Mutating a minibinder against the RuvABC endonuclease subunit

The target is the endonuclease subunit of the Holliday junction resolvasome RuvABC from Bacillota.

Target sequence: MEGDFPDQGECHLNYIYGIDPSLSSTGVTIYDLETKRFVYIGSIQTTKIKSQKKRYHNALKLKHVYDSLSELKAKYPPTVIAIERGFSRFNTSTQVTYRVHGLINLLFYDVEQVYYPPKAIKEAVLSGNATKQQVQQAIKVLHLIRFVSEDESDSFAVCLTYLIKKDLIDYEKPALSNSEVRA

Starting minibinder sequence: EYFNFNGFIKDMSKKELKKMVEIAEKFLSKDYIAEVKKSGDKFLQKLVEFGLRQLERYKEKLKAQ

Predicted complex (target, then binder):
Amino acid sequence: MEGDFPDQGECHLNYIYGIDPSLSSTGVTIYDLETKRFVYIGSIQTTKIKSQKKRYHNALKLKHVYDSLSELKAKYPPTVIAIERGFSRFNTSTQVTYRVHGLINLLFYDVEQVYYPPKAIKEAVLSGNATKQQVQQAIKVLHLIRFVSEDESDSFAVCLTYLIKKDLIDYEKPALSNSEVRA
Amino acid sequence: EYFNFNGFIKDMSKKELKKMVEIAEKFLSKDYIAEVKKSGDKFLQKLVEFGLRQLERYKEKLKAQ
């Protein structure tokens, strides 16, 4: 009964997720629309998860990501999840990341899912011509958050992009010239 | 504790605004500003300048309450 939230969960779908999918380190940021506060910024780490047979490493890692996200979903029931669509070119990293996307699609099948390409996130937060590192620096300075990892920062950028595009937050970007932004 | 420093939150209480200013002053410390200036990183200098302007706006709002 406690985990099924008979009275509380039904009335409280006020969370926006920003997710940066990665088999090794999925970043997650959660914003509470009611309190207008970020209530979770973290990453789901799987690098220490191993099997005696190498071919099972990814299955165990995927299970851990699924289980971790399931716990978050139960604690912070989302109304929307925003996800970075990280494809810019074909490679092995992209293929593994799509397996994590599949888990997210399945787990949050009953939740609106919005995808943002990397350039859209950069443009919303700072500039479409910015490097990933410049966006990470901007988030740190502009939001006064000392992230433990890049994946936490990247998930914050995804969450922030949704909030900006839906006018759920008053947001200002610094005025930057082309010489101040390095692509 | 995660404040939306760059988002102007109209509903901030006086207590919340004081807390945000406190956090911002610790983050944008004199040592950090000096480090950024010495780095020669014009991009980062611009970010810090913007952050300091936002901090002043919040301080002015706090005084008006």

Every structure described here, like every gain or loss, is a computational estimate rather than a measurement.

The first variant, F8K in the binder's N-terminal loop, scores above the starting design. Phenylalanine only grazes the target's D170, whereas lysine rests against it, and a positive side chain plausibly suits this acidic neighbor better. Elsewhere the binder's I23 reaches target L144 and its L47 reaches target P174, although its N6 gives up a backbone hydrogen bond with target L142. This variant becomes the template, the best design so far, on which new mutations are made.

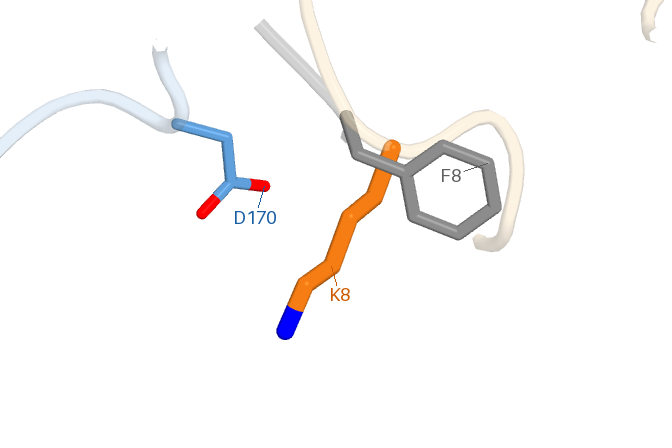
F8K beside target D170, with the old side chain in gray, the new one in orange and the target in blue. In every panel, a dashed line is a polar contact in that particular model; the text goes by what most predictions agree on, which may be fewer bonds.

L47Y, in helix 3, is predicted to be severely damaging. The leucine sits among the target's Q137, A138, V141 and P174, a largely nonpolar patch. Tyrosine may be too bulky for that space, but the variant yields no reliable bound structure, so its contacts cannot confirm this.

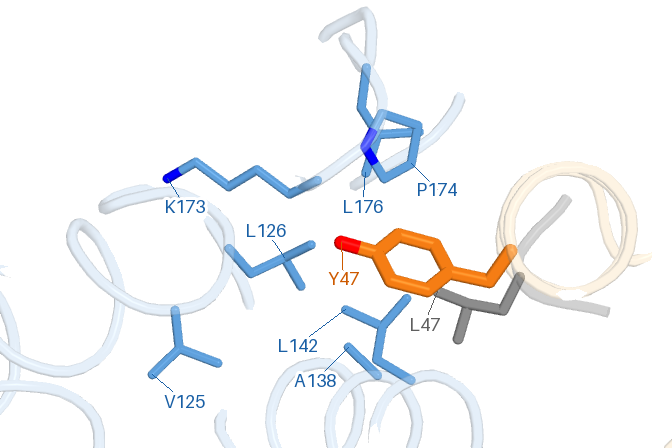
L47Y with surrounding target residues, including L126, A138, L142 and P174.

F3P, in the N-terminal loop, scores below the template. Phenylalanine lies against the target's R37, while proline merely brushes target H143 and L144. Two flanking hydrogen bonds also disappear, from binder Y2 to the backbone of target F38 and from binder N4 to that of target D170. Proline restricts the backbone and probably bends the loop away from the shape these bonds need.

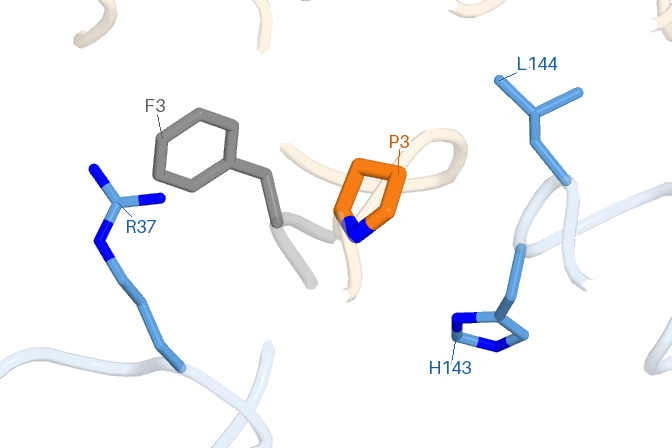
F3P with target R37, H143 and L144.

In helix 1, F27Q is computed to be strongly unfavorable. The phenyl ring contacts the target's K140, V141, L144, I145 and R146, and glutamine replaces all this with a hydrogen bond to the K140 backbone. The binder also shifts, separating its Y2 from target F38 and its F3 from target R37. A polar bond appears to be poor compensation for broad hydrophobic contact.

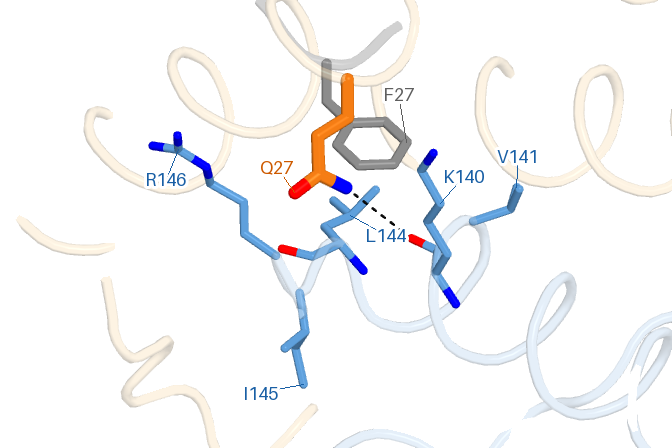
F27Q with target K140, V141, L144, I145 and R146.

The loop mutation G7N is far inferior to the template by the score. Glycine has only marginal contact with target D170, and asparagine adds equally faint contacts with target K36 and I169, which explains little. The backbone hydrogen bond between binder Y2 and target F38 is lost, however, so the loop may rely on a conformation that glycine adopts more easily.

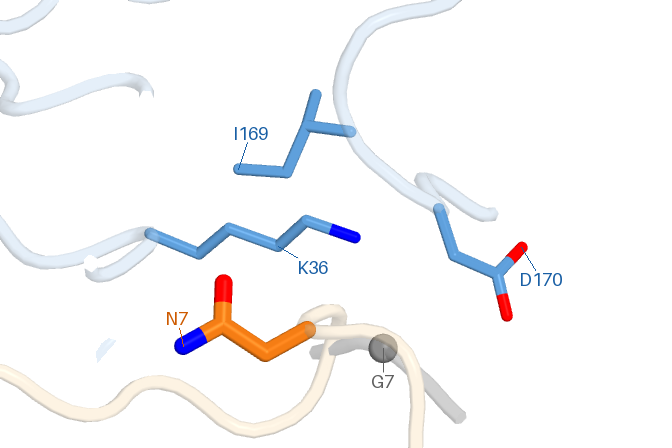
G7N with target K36, I169 and D170.

N4Y, in the same loop, scores far below the template. Asparagine leans on the target's I169 and hydrogen-bonds to its D170 backbone. Tyrosine instead meets target F38 and H143, and binder Y2 loses touch with target I145. The large ring seems unable to stand in for a short, well-placed amide.

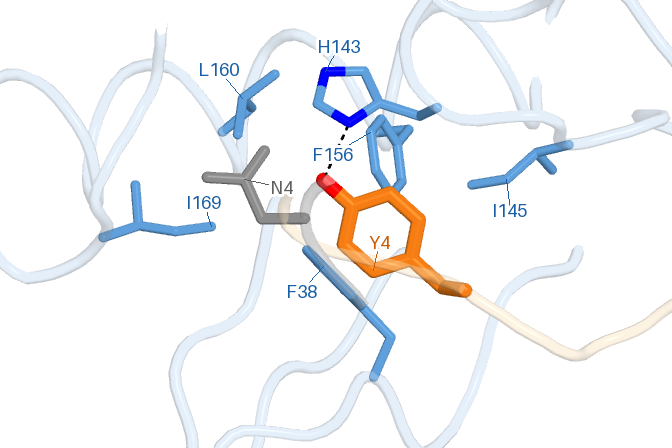
N4Y, with the old binder overlaid on the new pose, near target residues including F38, H143 and I169.

The combination E1Q/F27K/F50H is predicted to be damaging. At the binder's N-terminus, glutamine forfeits the salt bridge that glutamate makes with target R37. Lysine at position 27 retains only target L144 from the patch that phenylalanine covers, while histidine at position 50, in helix 3, keeps the contacts with target L142, E172 and P174. The contacts cast suspicion on the first two mutations, but none is tested alone.

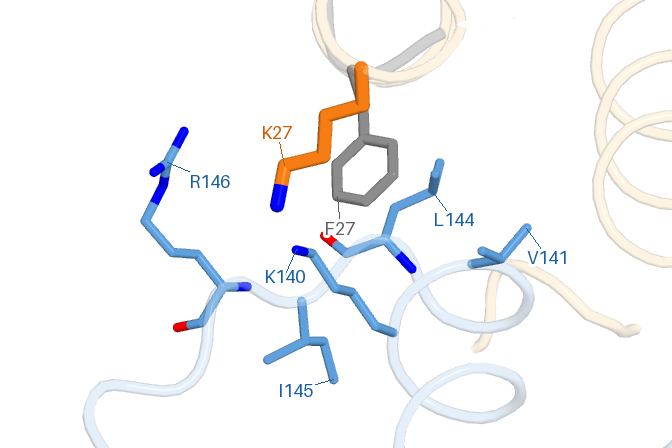
F27K with target K140, V141, L144, I145 and R146.

N4A is computed to be highly unfavorable. Alanine cannot make asparagine's side-chain hydrogen bond to target D170, and it settles against target F38 and I145 as the binder shifts. Binder Y2 comes away from F38, and binder N6 loses its hydrogen bond to the backbone of target E172. With both a larger and a smaller residue faring badly, the asparagine's polar anchor is probably what matters.

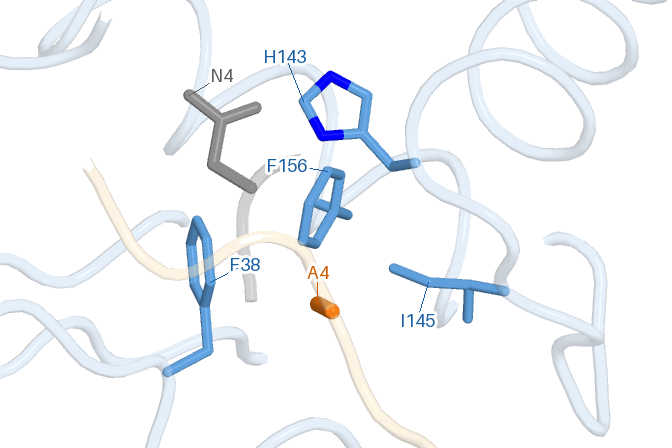
N4A, with the old binder overlaid on the new pose, near target F38, H143, I145 and F156.

G7A scores below the template. Like glycine, alanine hardly reaches target D170. As with G7N, though, binder Y2 loses its backbone bond to target F38, and here binder F27 also parts from target V141. Even a methyl group may disturb the loop, although it costs less than asparagine does.

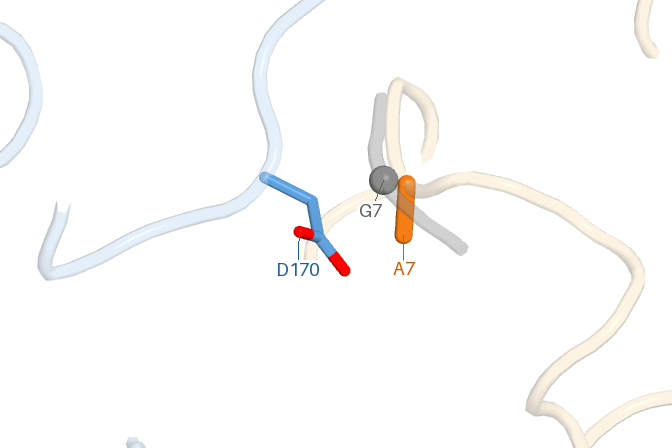
G7A beside target D170.

F27Y is predicted to be very damaging. Tyrosine preserves the ring's contacts with target L144, I145 and R146 and hydrogen-bonds to the target's K140 backbone, but the close fit against K140 and V141 is gone. As with glutamine, the new bond apparently fails to repay the lost nonpolar contact.

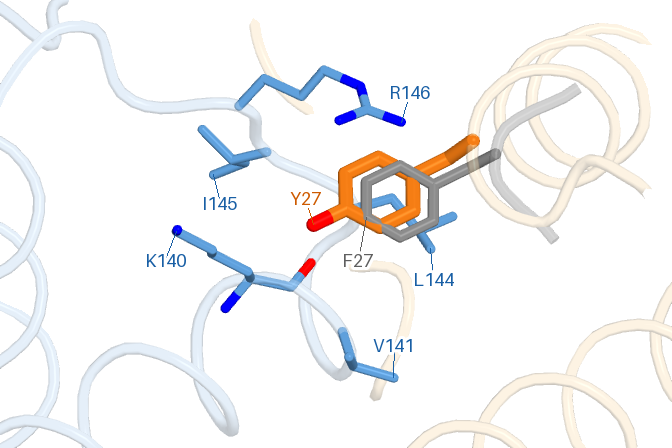
F27Y with target K140, V141, L144, I145 and R146.

E1I/K15E is superior to the template by the score. Isoleucine gives up the salt bridge with target R37 but still lies along that residue and adds a hydrophobic contact with target V39. Binder position 15, in helix 1, makes no consistent contact with the target as either lysine or glutamate, so any effect there is likely indirect. Their contributions cannot be separated, and both pass into the new template.

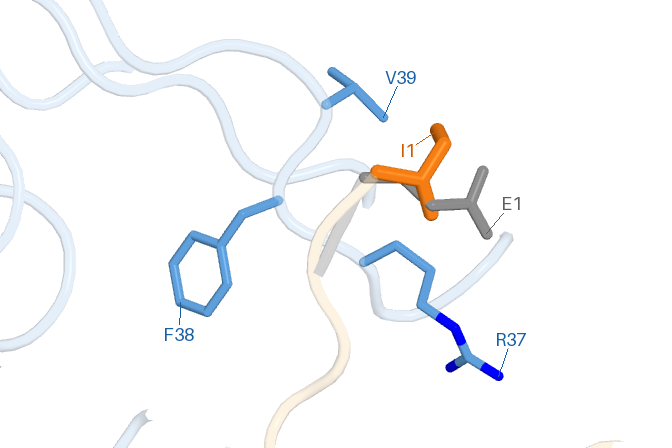
E1I with target R37, F38 and V39.

Y2E/E16D/D41H scores far below this template. Binder Y2 makes a backbone hydrogen bond with target F38 and nestles against target F38, I41 and I145, whereas glutamate only skims target R146. Binder N4 loses its bond to target D170 as well. Aspartate at helix 1 position 16 keeps the salt bridge with target R37, and histidine at loop position 41 gains just a glancing contact with target Q137. Taking the aromatic ring from its hydrophobic site is the likeliest cause, though this variant does not isolate it.

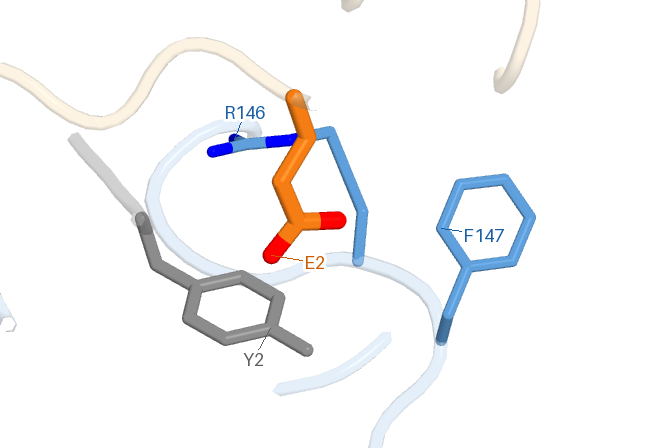
Y2E, with the old binder overlaid on the new pose, near target R146 and F147.

The pair I1L/F27W is computed to be strongly unfavorable. Leucine touches target R37 and V39 just as isoleucine does. Tryptophan holds on to target L144, I145 and R146 but loses K140 and V141. The leucine cannot be cleared, yet every replacement of F27 tried loses V141, which suggests a site shaped for a plain phenyl ring.

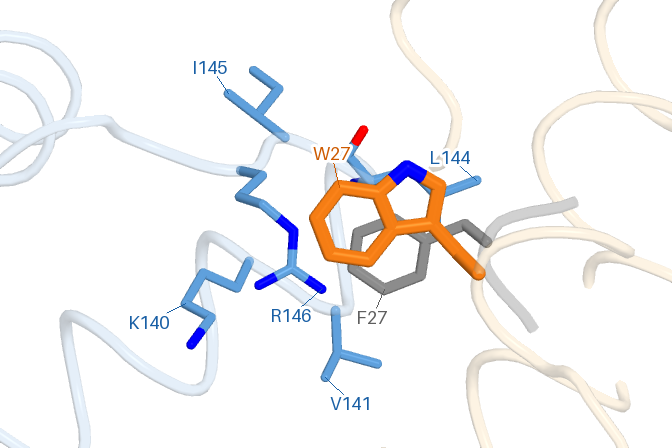
F27W with target K140, V141, L144, I145 and R146.

I1Q/D11S/F50H is predicted to be advantageous. Glutamine has looser contact than isoleucine with target R37 and V39, and loop position 11 has no stable target partner before or after. Histidine at position 50 loses target K173, but stays against target L142, E172 and P174 and adds a hydrogen bond to the E172 backbone. Binder L47 also gains target L142. A ring that can hydrogen-bond may suit this partly polar site, although the gain belongs to the three mutations together, and all enter the template. Since Q1 and H50 also appear in E1Q/F27K/F50H, the lysine now looks the likelier source of that earlier loss.

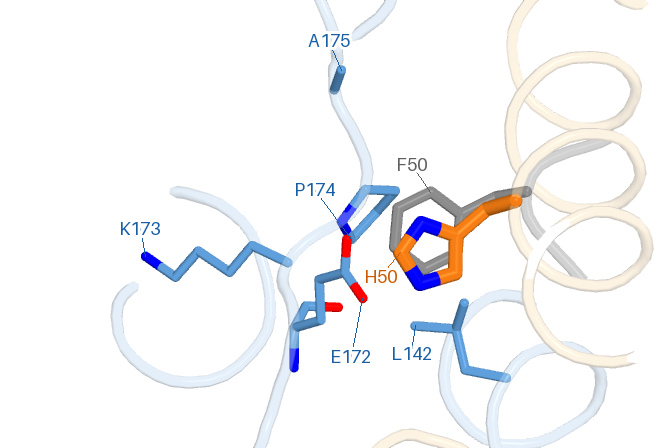
F50H with target L142, E172, K173, P174 and A175.

F5Y/M20Y is inferior to the updated template by the score. In the loop, F5 lies against target H143 and L144, but tyrosine moves to target K36. In helix 1, tyrosine at position 20 presses on target L144, which methionine scarcely reaches. The binder shifts, its Y2 and F3 lose target F38 and R37, and its N4 takes up those partners. Either added tyrosine could be displacing the loop, and neither is kept.

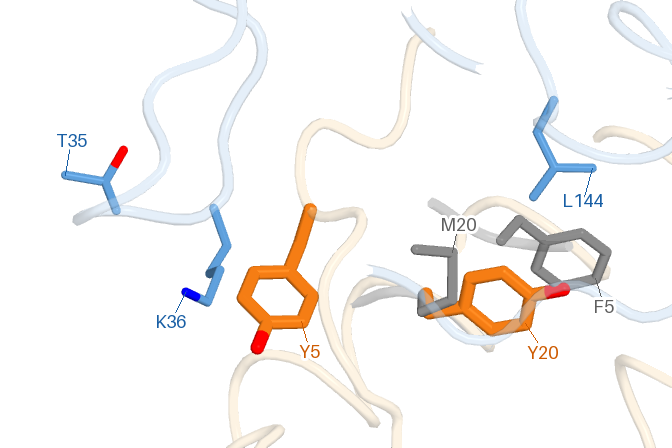
F5Y/M20Y, with the old binder overlaid on the new pose, near target T35, K36 and L144.

The best design overall carries E1Q/F8K/D11S/K15E/F50H relative to the start. It scores far above the starting design, and its interface is predicted with confidence.

Final sequence: QYFNFNGKIKSMSKEELKKMVEIAEKFLSKDYIAEVKKSGDKFLQKLVEHGLRQLERYKEKLKAQ

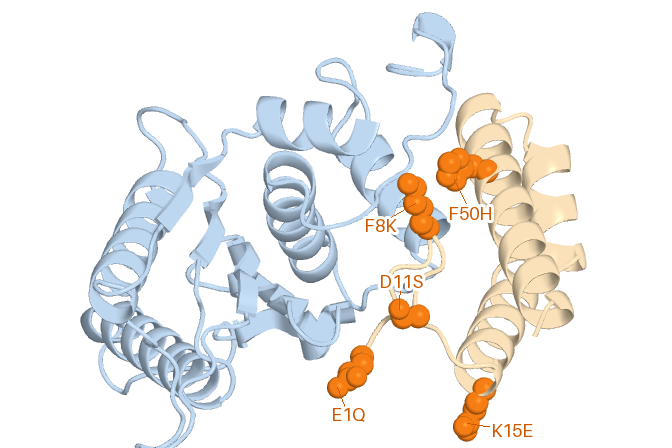
The final complex, with the target in pale blue, the binder in pale orange and the side chains that differ from the start as orange spheres.

The predictions favor a binder whose N-terminal loop is fastened to the target's backbone. That means an aromatic Y2 against target F38, I41 and I145 with its backbone bonded to F38, asparagines at positions 4 and 6 bonded to target D170 and E172, and glycine at position 7. The binder's F3 and F5 add ring contacts, and lysine is preferred to phenylalanine at position 8. In the final model, binder K10, E16 and R57 pair with opposite charges on target D170, R37 and E172, respectively.

On the helices, the predictions favor closely fitted side chains: phenylalanine at position 27 against target V141 and L144, leucine at 47 against target A138 and V141, and a ring at 50 beside target E172, histidine in the best design. The binder's F43 and K46 extend the interface to target L176 but are untested. The changes to avoid are larger or more polar residues at positions 27 and 47, and loop mutations that break the hydrogen bonds to the target's F38 and D170.